The target is a transcriptional activator domain-containing protein from a Streptomyces species.

Target sequence: MANRRLSVLISTVRAVLDPARRHPANRFLVTDPSSVWLNTRHVVLDTVRFHEAARAAIAANAAVEGNRDTAAGVDMVARLEVVVGMYTGDFGEDGELTGEWSERPRAAFAELHRDVVRTLARRCLRLDRCDAAAGWYLRLIGEDGYDESAHLGLIAALSAAGRHGEARRRYRDYAKRMHEIDVHPVPFPTA

Starting minibinder: MSEAEKLGYDLGKQMGKAVEEAEENGASEEEVDIHANLAFLEHKPKNEEQRELYEELKKMIFN

Predicted starting complex, target first:
Amino acid sequence: MANRRLSVLISTVRAVLDPARRHPANRFLVTDPSSVWLNTRHVVLDTVRFHEAARAAIAANAAVEGNRDTAAGVDMVARLEVVVGMYTGDFGEDGELTGEWSERPRAAFAELHRDVVRTLARRCLRLDRCDAAAGWYLRLIGEDGYDESAHLGLIAALSAAGRHGEARRRYRDYAKRMHEIDVHPVPFPTA
Amino acid sequence: MSEAEKLGYDLGKQMGKAVEEAEENGASEEEVDIHANLAFLEHKPKNEEQRELYEELKKMIFN
């Protein structure tokens, strides 16, 4: 039953994807008697693997967000760290995808990577791993100096670590960055 | 139209649009493939039957 419906699905995708037949029939979806797969190259396969792992890890983290089990939280940190390590930082910057058109997919993967790092940072802070959380927030700020949530996360992590002087210095930088883009900074918790 | 046909139509349109736009702007074959794959991966099935079919296809593709 599912195989027949899948066969209809696959044939419909192929027919609709390239109605003018500008490409060979197997250009984008490859079939053989036992399998179907997207026509992939090594660099494309790495981006798909990262995308799926990143989305799965974020979803798994959300599913256990209310769980107070410390072991589950530690396991989630380890999983998120593995996914961060799968990101090469330049899906296409190593020569094949350096053209102007590659900017959209590069930006999309960079944003997904930042979502994973942000999830990791929040989980670290929840586990009272304040120095680790601060490190991850600094990485986010290094990639986007106008990331308001990353700045606020860093200030929270430093405050939780008792590093109040550093929290104040980071707040001044945050406020300056926000003013450069006409965003009202959130007030520092205490004057 | 069956839900398989509806899903296939929507997926095919989204992937085809991504391919056409990338090619019209001079993208390399690798960039075109990345855009086609992103269009597939970011598709939102409209109902549970479509979701089941989409997830089965995704499993077949990515193991």
């Amino acid at each position: 039953m599912a195989n027949r419906r899948l066969s209809v699905l696959i044939s419909t995708v192929r027919a609709v994807l390239d109605p003018a037949r500008r490409h060979p029939a197997n250009r984008f979806l490859v079939t053989d008697p036992s399998s179907v797969w997207l026509n992939t190259r090594h660099v494309v396969l790495d981006t798909v693997r990262f995308h799926e792992a990143a989305r799965a890890a974020i979803a798994a983290n959300a599913a256990v967000e209310g769980n107070r089990d410390t072991a589950a939280g530690v396991d989630m940190v380890a999983r998120l760290e593995v996914v961060v390590g799968m990101y090469t930082g330049d899906f296409g910057e190593d020569g094949e995808l350096t053209g102007e058109w590659s900017e959209r997919p590069r930006a999309a993967f960079a944003e997904l990577h930042r979502d994973v790092v942000r999830t990791l940072a929040r989980r670290c802070l929840r586990l009272d791993r304040c120095d680790a959380a601060a490190g991850w927030y600094l990485r986010l700020i290094g990639e986007d100096g106008y990331d308001e949530s990353a700045h606020l996360g860093l200030i929270a992590a430093l405050s939780a670590a008792g590093r109040h002087g550093e929290a104040r210095r980071r707040y001044r930088d945050y406020a300056k960055r926000m003013h450069e883009i006409d965003v009202h900074p959130v007030p520092f918790p205490t004057a | 139209m069956s839900e398989a046909e509806k899903l296939g139509y929507d997926l095919g349109k989204q992937m085809g649009k991504a391919v056409e736009e990338a090619e019209e702007n001079g993208a390399s074959e690798e960039e075109v493939d990345i855009h086609a794959n992103l269009a597939f991966l970011e598709h939102k099935p409209k109902n549970e039957e479509q979701r089941e079919l989409y997830e089965e296809l995704k499993k077949m593709i990515f193991n």

All structures here are modelled, so every effect on binding is a prediction rather than a measurement.

Q: Suppose E29→M is introduced into the binder. What happens to its binding?

A: Probably very little. E29, in the binder's second helix, only grazes the target's R27 and R41, and methionine does the same, so the charge seems to contribute little. The parent sequence, meaning the best design so far, stays as it is.

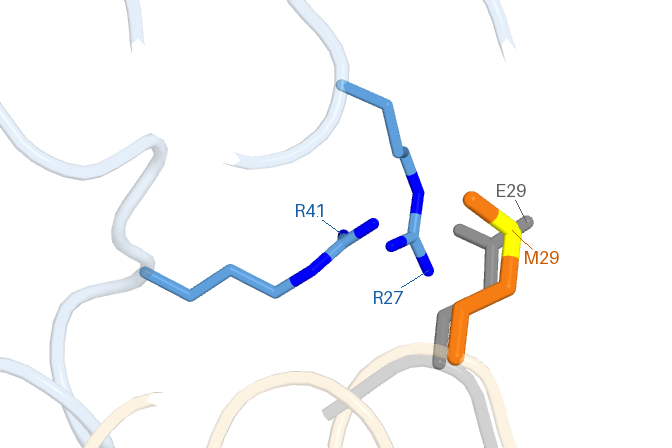
E29→M beside the target's R27 and R41, with the old side chain in gray, the new one in orange and target residues in blue. In every panel, a dashed line is a polar contact in that particular model; the description keeps to bonds found in a majority of the models.

Q: Will K13→R + V32→I + L41→M let the binder engage the target more strongly?

A: No, predicted binding is about the same, and the changes are dropped. Arginine in the first helix loosens the lysine's contact with the target's V16. In the second helix, isoleucine rests on the target's F28 just as valine does, while methionine keeps the target's H51 and E52 but loses V48. Each change preserves the side chain's general character, which may explain the tie.

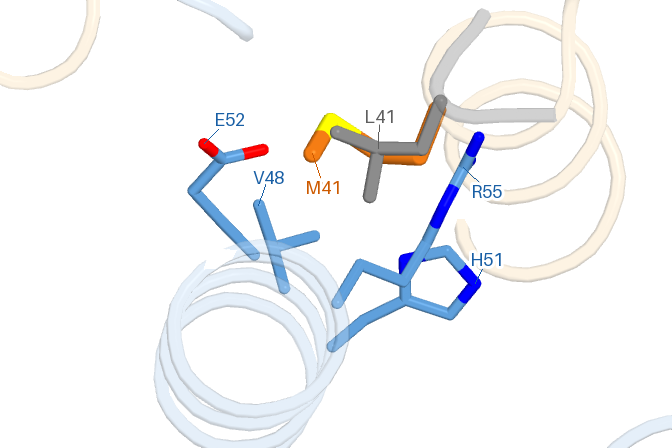
L41→M with the target's V48, H51, E52 and R55.

Q: How would you characterise the effect of I61→L on binding?

A: Favourable: modelled binding improves, and this variant becomes the parent sequence. Isoleucine, in the third helix, lies against the target's W37 and L38, whereas leucine meets its L29. The binder's E31 also gains contact with the target's W101. Leucine suits helices better than isoleucine does, which may help, but the contacts alone don't explain the gain.

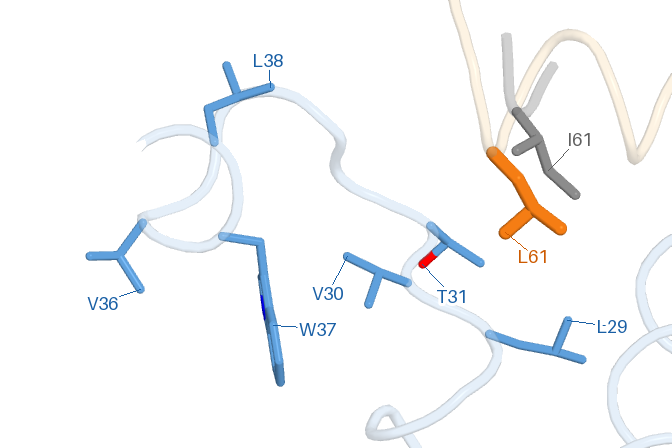
I61→L among the target's L29, V36, W37 and L38.

Q: Would G12→D + I34→S + E56→S be a step backward?

A: Yes, a long one in the prediction, with no reliable bound arrangement. In the parent sequence, G12 sits by the target's V13, V16 and L17, I34 presses on its V44 and P105, and E56 skims its L6. Putting a charge beside greasy residues and removing a hydrophobic contact are both plausible causes.

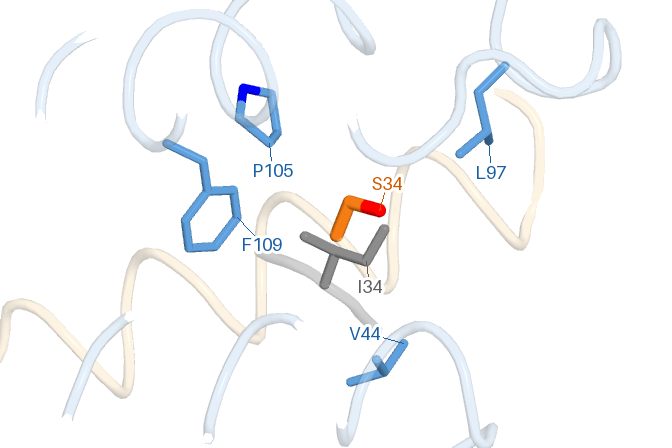
I34→S with the target's V44, L97, P105 and F109.

Q: Is the Y9→W + L11→Y + H35→Y variant affinity-enhancing, affinity-reducing or neutral?

A: It is predicted to be strongly affinity-reducing, and the model cannot place it with confidence. The original Y9 and L11 cover the target's V16 and V13. H35 hydrogen-bonds to the backbone of the target's W101 and nestles against W101, R104 and P105. All the replacements are larger, so crowding is a reasonable guess.

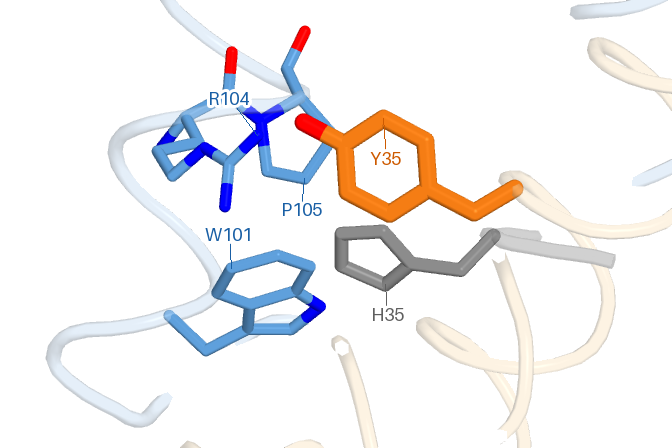
H35→Y beside the target's W101, R104 and P105.

Q: Suppose the binder receives E5→R + E56→K. How does binding respond?

A: It is expected to stay much the same, so neither change is kept. Arginine leans on the target's V8 as glutamate does, suggesting that this contact depends little on charge. Lysine trades a glancing touch on the target's L6 for a spot near the target's positive R5, with no evident net cost.

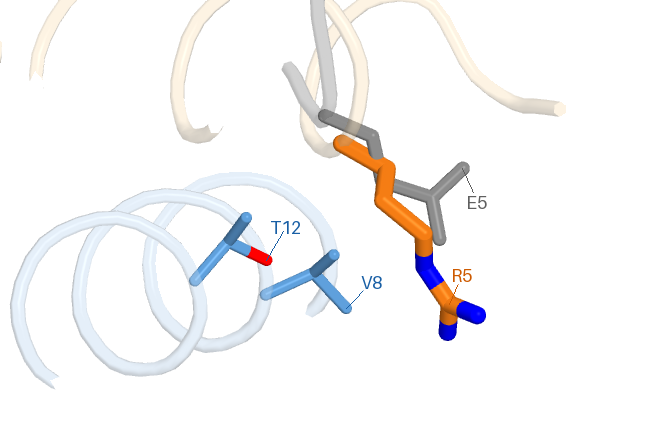
E5→R near the target's V8 and T12.

Q: Will E31→N + L41→Y give the binder a firmer hold?

A: No, the predicted hold is weaker. The binder's E31 lies against the target's L97 and W101 and hydrogen-bonds to S102. The shorter asparagine gives these up for a bond to the backbone of the target's G92. Tyrosine keeps the target's V48 and swaps H51 for E52, while the binder's K58 and L61 lose packing. Lost reach or added bulk could be responsible.

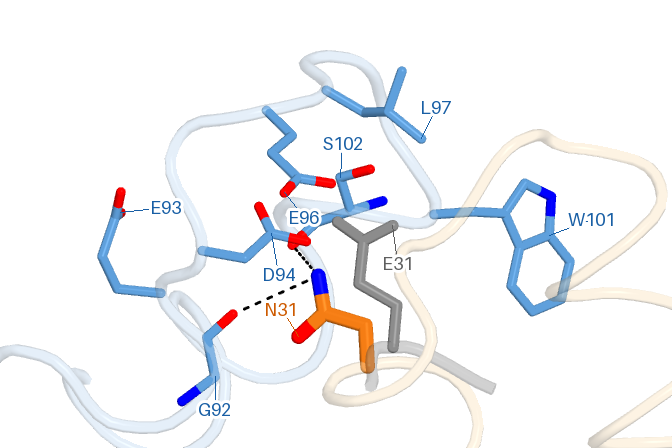
E31→N with the target's G92, L97, W101 and S102.

Q: What is the effect of E5→S + S28→T + V32→I?

A: Neutral: computed binding hardly moves, and the parent sequence stands. Serine at position 5 makes only faint contact with the target's V8 and T12, and threonine, in a binder loop, just reaches the target's E96. Isoleucine again meets the target's F28, which appears to accept either branched side chain.

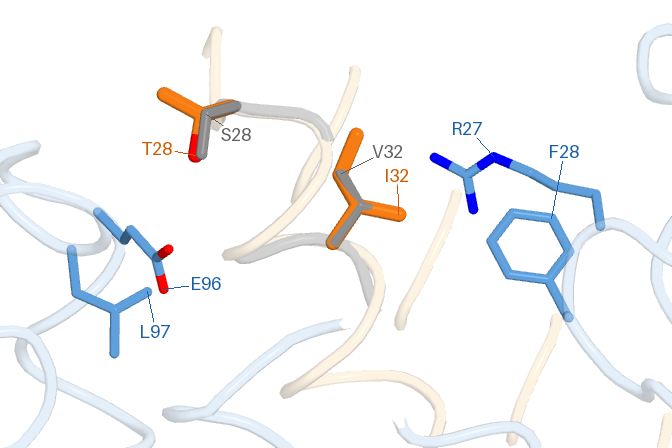
V32→I and S28→T near the target's R27, F28, E96 and L97.

Q: Would V19→P + E30→I + L53→I set this binder back?

A: Yes, predicted binding worsens, and the binding position becomes uncertain. The original V19, E30 and L53 touch the target's F28, V43 and R5, respectively. Proline inside the first helix is a natural suspect because it disrupts backbone hydrogen bonding, but it is not tested alone.

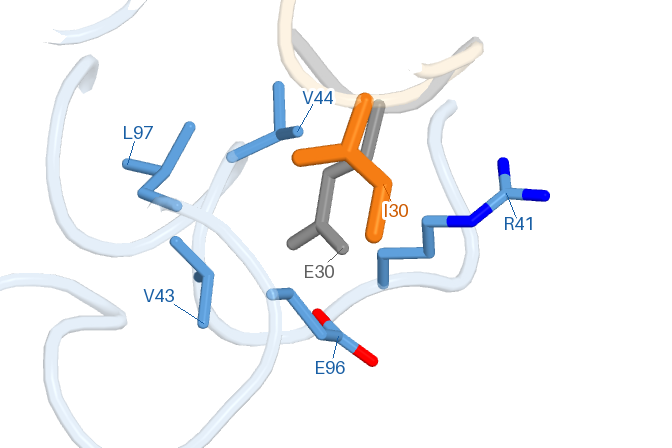
E30→I with the target's R41, V43, V44, E96 and L97.

Q: Does E29→Q + K58→R + F62→Q enhance affinity, reduce it or leave it alone?

A: It reduces predicted affinity and yields no trustworthy complex. In the parent sequence, E29 makes a backbone hydrogen bond with the target's R27, K58 forms a salt bridge with its E52, and F62 covers its V48. Arginine keeps the positive charge, so losing the hydrophobic ring may be the greater cost.

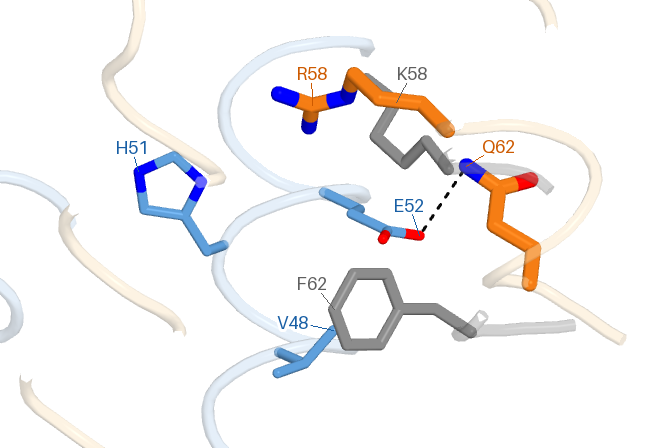
K58→R and F62→Q beside the target's V48, H51 and E52.

Q: Suppose A36→L + N37→L + L41→V is introduced. What happens to binding?

A: It is predicted to improve greatly, and this variant becomes the parent sequence. Along the second helix, A36 only brushes the target's F28 and N37 its V44. The new L36 reaches the target's L17 and F28, and L37 settles against its L38 and V48. The smaller V41 keeps the target's V48 but leaves H51, and the binder's D33 gains a hydrogen bond to the target's T40. Fuller coverage of a hydrophobic surface probably outweighs some packing lost elsewhere, though no single change can take the credit.

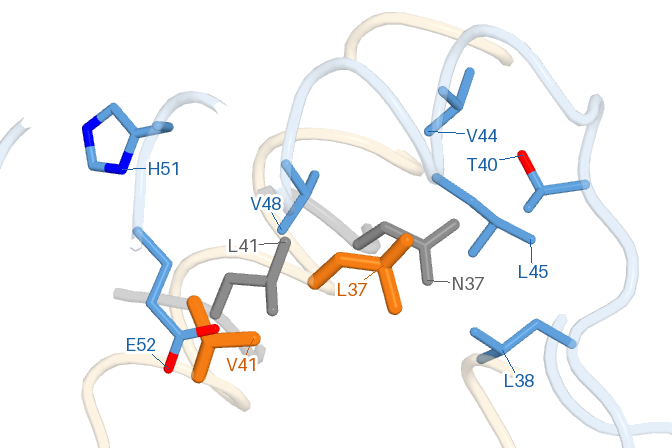
N37→L and L41→V with the target's L38, T40, V44, V48 and H51.

Q: Will L53→K + L61→Q make the binder engage more strongly?

A: No, far less strongly in the model, which finds no convincing fit. L53 lies along the target's R5, and L61 now sits on its V36, W37 and L38. Lysine would bring like charges together, and glutamine would put a polar group on a greasy patch. Either could hurt.

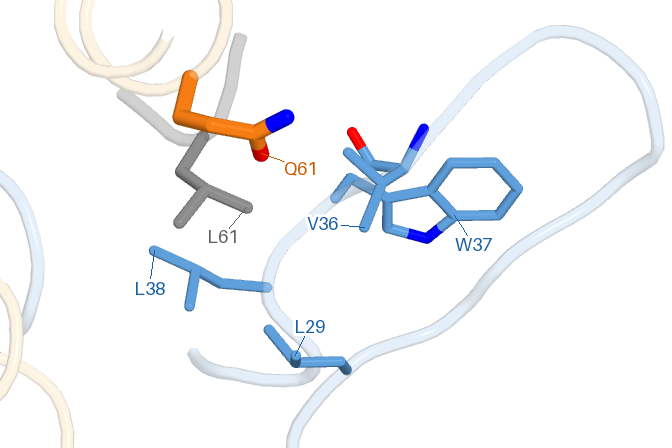
L61→Q, laid onto the parent sequence's pose, with the target's L29, V36, W37 and L38.

Q: How does V19→A + E20→K affect binding?

A: Favourably: predicted binding improves, and both changes enter the parent sequence. Alanine keeps valine's contact with the target's F28. E20 has no lasting partner, and lysine only skims the target's R22. These contacts don't account for the gain, although alanine's preference for helices might steady the first helix.

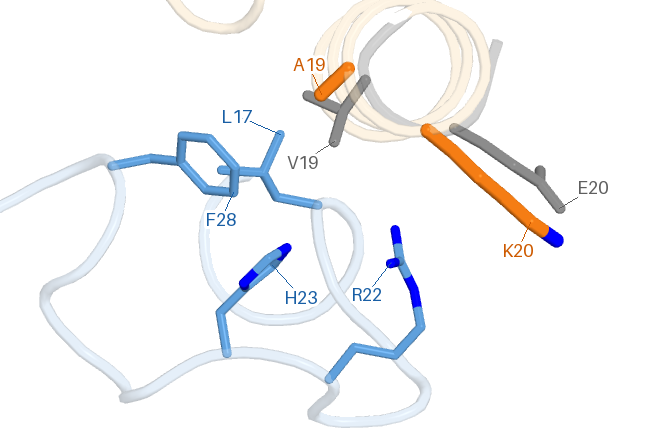
V19→A and E20→K near the target's L17, R22, H23 and F28.

Q: Would G12→A + N25→E be a step backward?

A: Yes, modelled binding is much worse. Alanine packs against the target's V13, V16 and L17, which glycine barely reaches, and glutamate adds a hydrogen bond to the existing contact with the target's W101. However, the binder's L11 and A19 lose their hold on the target's V13 and F28, and its E23 loses a salt bridge to the target's R22. Even a methyl group may be enough to shift the first helix, though N25→E could share the blame.

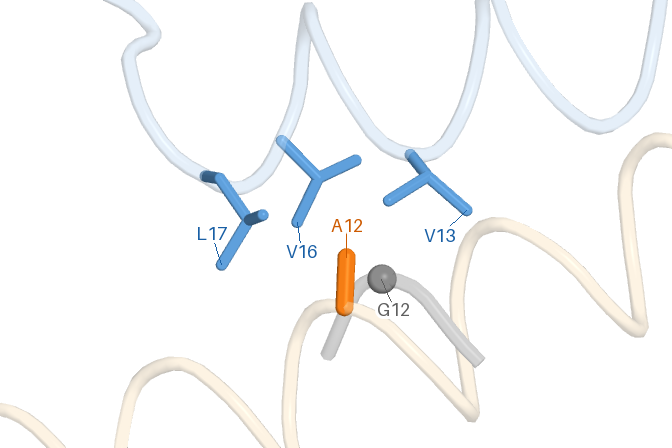
G12→A facing the target's V13, V16 and L17.

Q: Is G12→L + K13→L affinity-enhancing, affinity-reducing or neutral?

A: Sharply affinity-reducing in the prediction, with no dependable placement. G12 and K13 make only light contact with the target surface around V16. Leucine suits that surface chemically, but the poor results with aspartate, alanine and leucine at position 12 suggest a lack of room. Each comes with other changes, so this remains an inference.

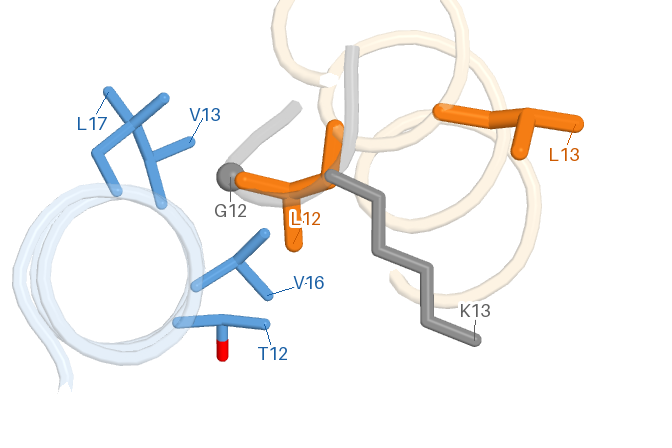
G12→L and K13→L with the target's T12, V13, V16 and L17.

Q: Suppose the binder carries M15→V + A27→W. What becomes of its binding?

A: It would probably weaken a great deal, and the model settles on no clear arrangement. M15 grazes the target's V13 and L17, while A27, in a loop, tucks against the target's W101. Tryptophan may be too large there, and valine may unsettle the first helix.

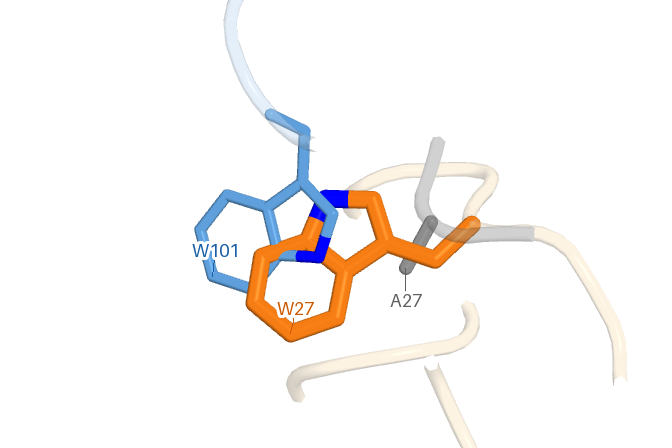
A27→W, laid onto the parent sequence's pose, beside the target's W101.

Q: Will E29→Q + L36→M strengthen the interaction?

A: No, it is predicted to weaken. Glutamine loses E29's packing and backbone hydrogen bond with the target's R27, while methionine keeps leucine's contact with the target's F28. The binder's A19 also leaves F28, and its E23 loses the target's R22 and H23. Position 29 tolerates methionine in the starting design, so the lost charge alone is a doubtful explanation.

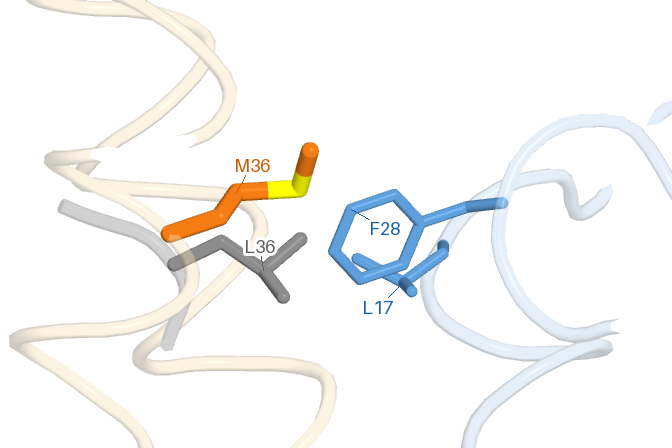
L36→M with the target's L17 and F28.

The best design overall combines V19→A + E20→K + A36→L + N37→L + L41→V + I61→L. It is predicted to bind far better than the start, with a confidently modelled interface.

Final sequence: MSEAEKLGYDLGKQMGKAAKEAEENGASEEEVDIHLLLAFVEHKPKNEEQRELYEELKKMLFN

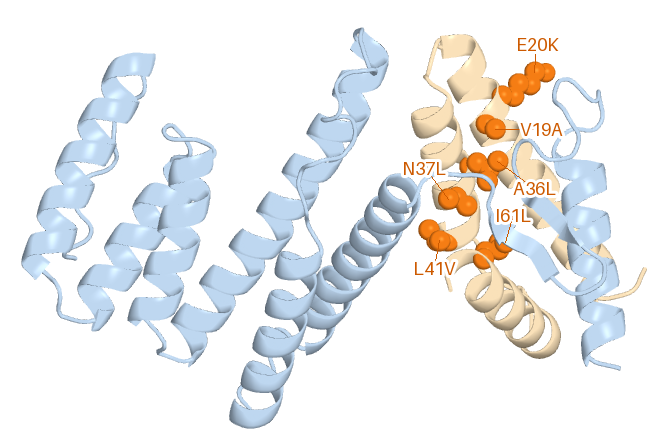
The final complex, with the target in pale blue, the binder in pale orange and side chains that differ from the start as orange spheres.

For this target, the predictions favour broad hydrophobic coverage by mostly medium-sized side chains. The binder's V32 and L36 cover the target's F28, while I34, L37, V41 and F62 spread over the surface around its V44 and V48. Leucine at binder position 61 suits the target's V36, W37 and L38, and the binder's L7, Y9, L11 and L57 line the target helix running from L9 to V16. Small residues appear preferable at binder positions 12, 19 and 27, and H35 is worth keeping against the target's W101.

The modelled polar contacts call for acidic residues at binder positions 23, 30, 33 and 49, facing the target's R22, R41, R27 and R5, along with K58 opposite the target's E52 and a glutamate at 31 to reach its S102. Binder position 5 looks forgiving. The predictions, mostly from combined changes, argue against polar replacements at binder positions 34, 61 and 62, bulky rings at close contacts, proline within the first helix and any side chain at position 12.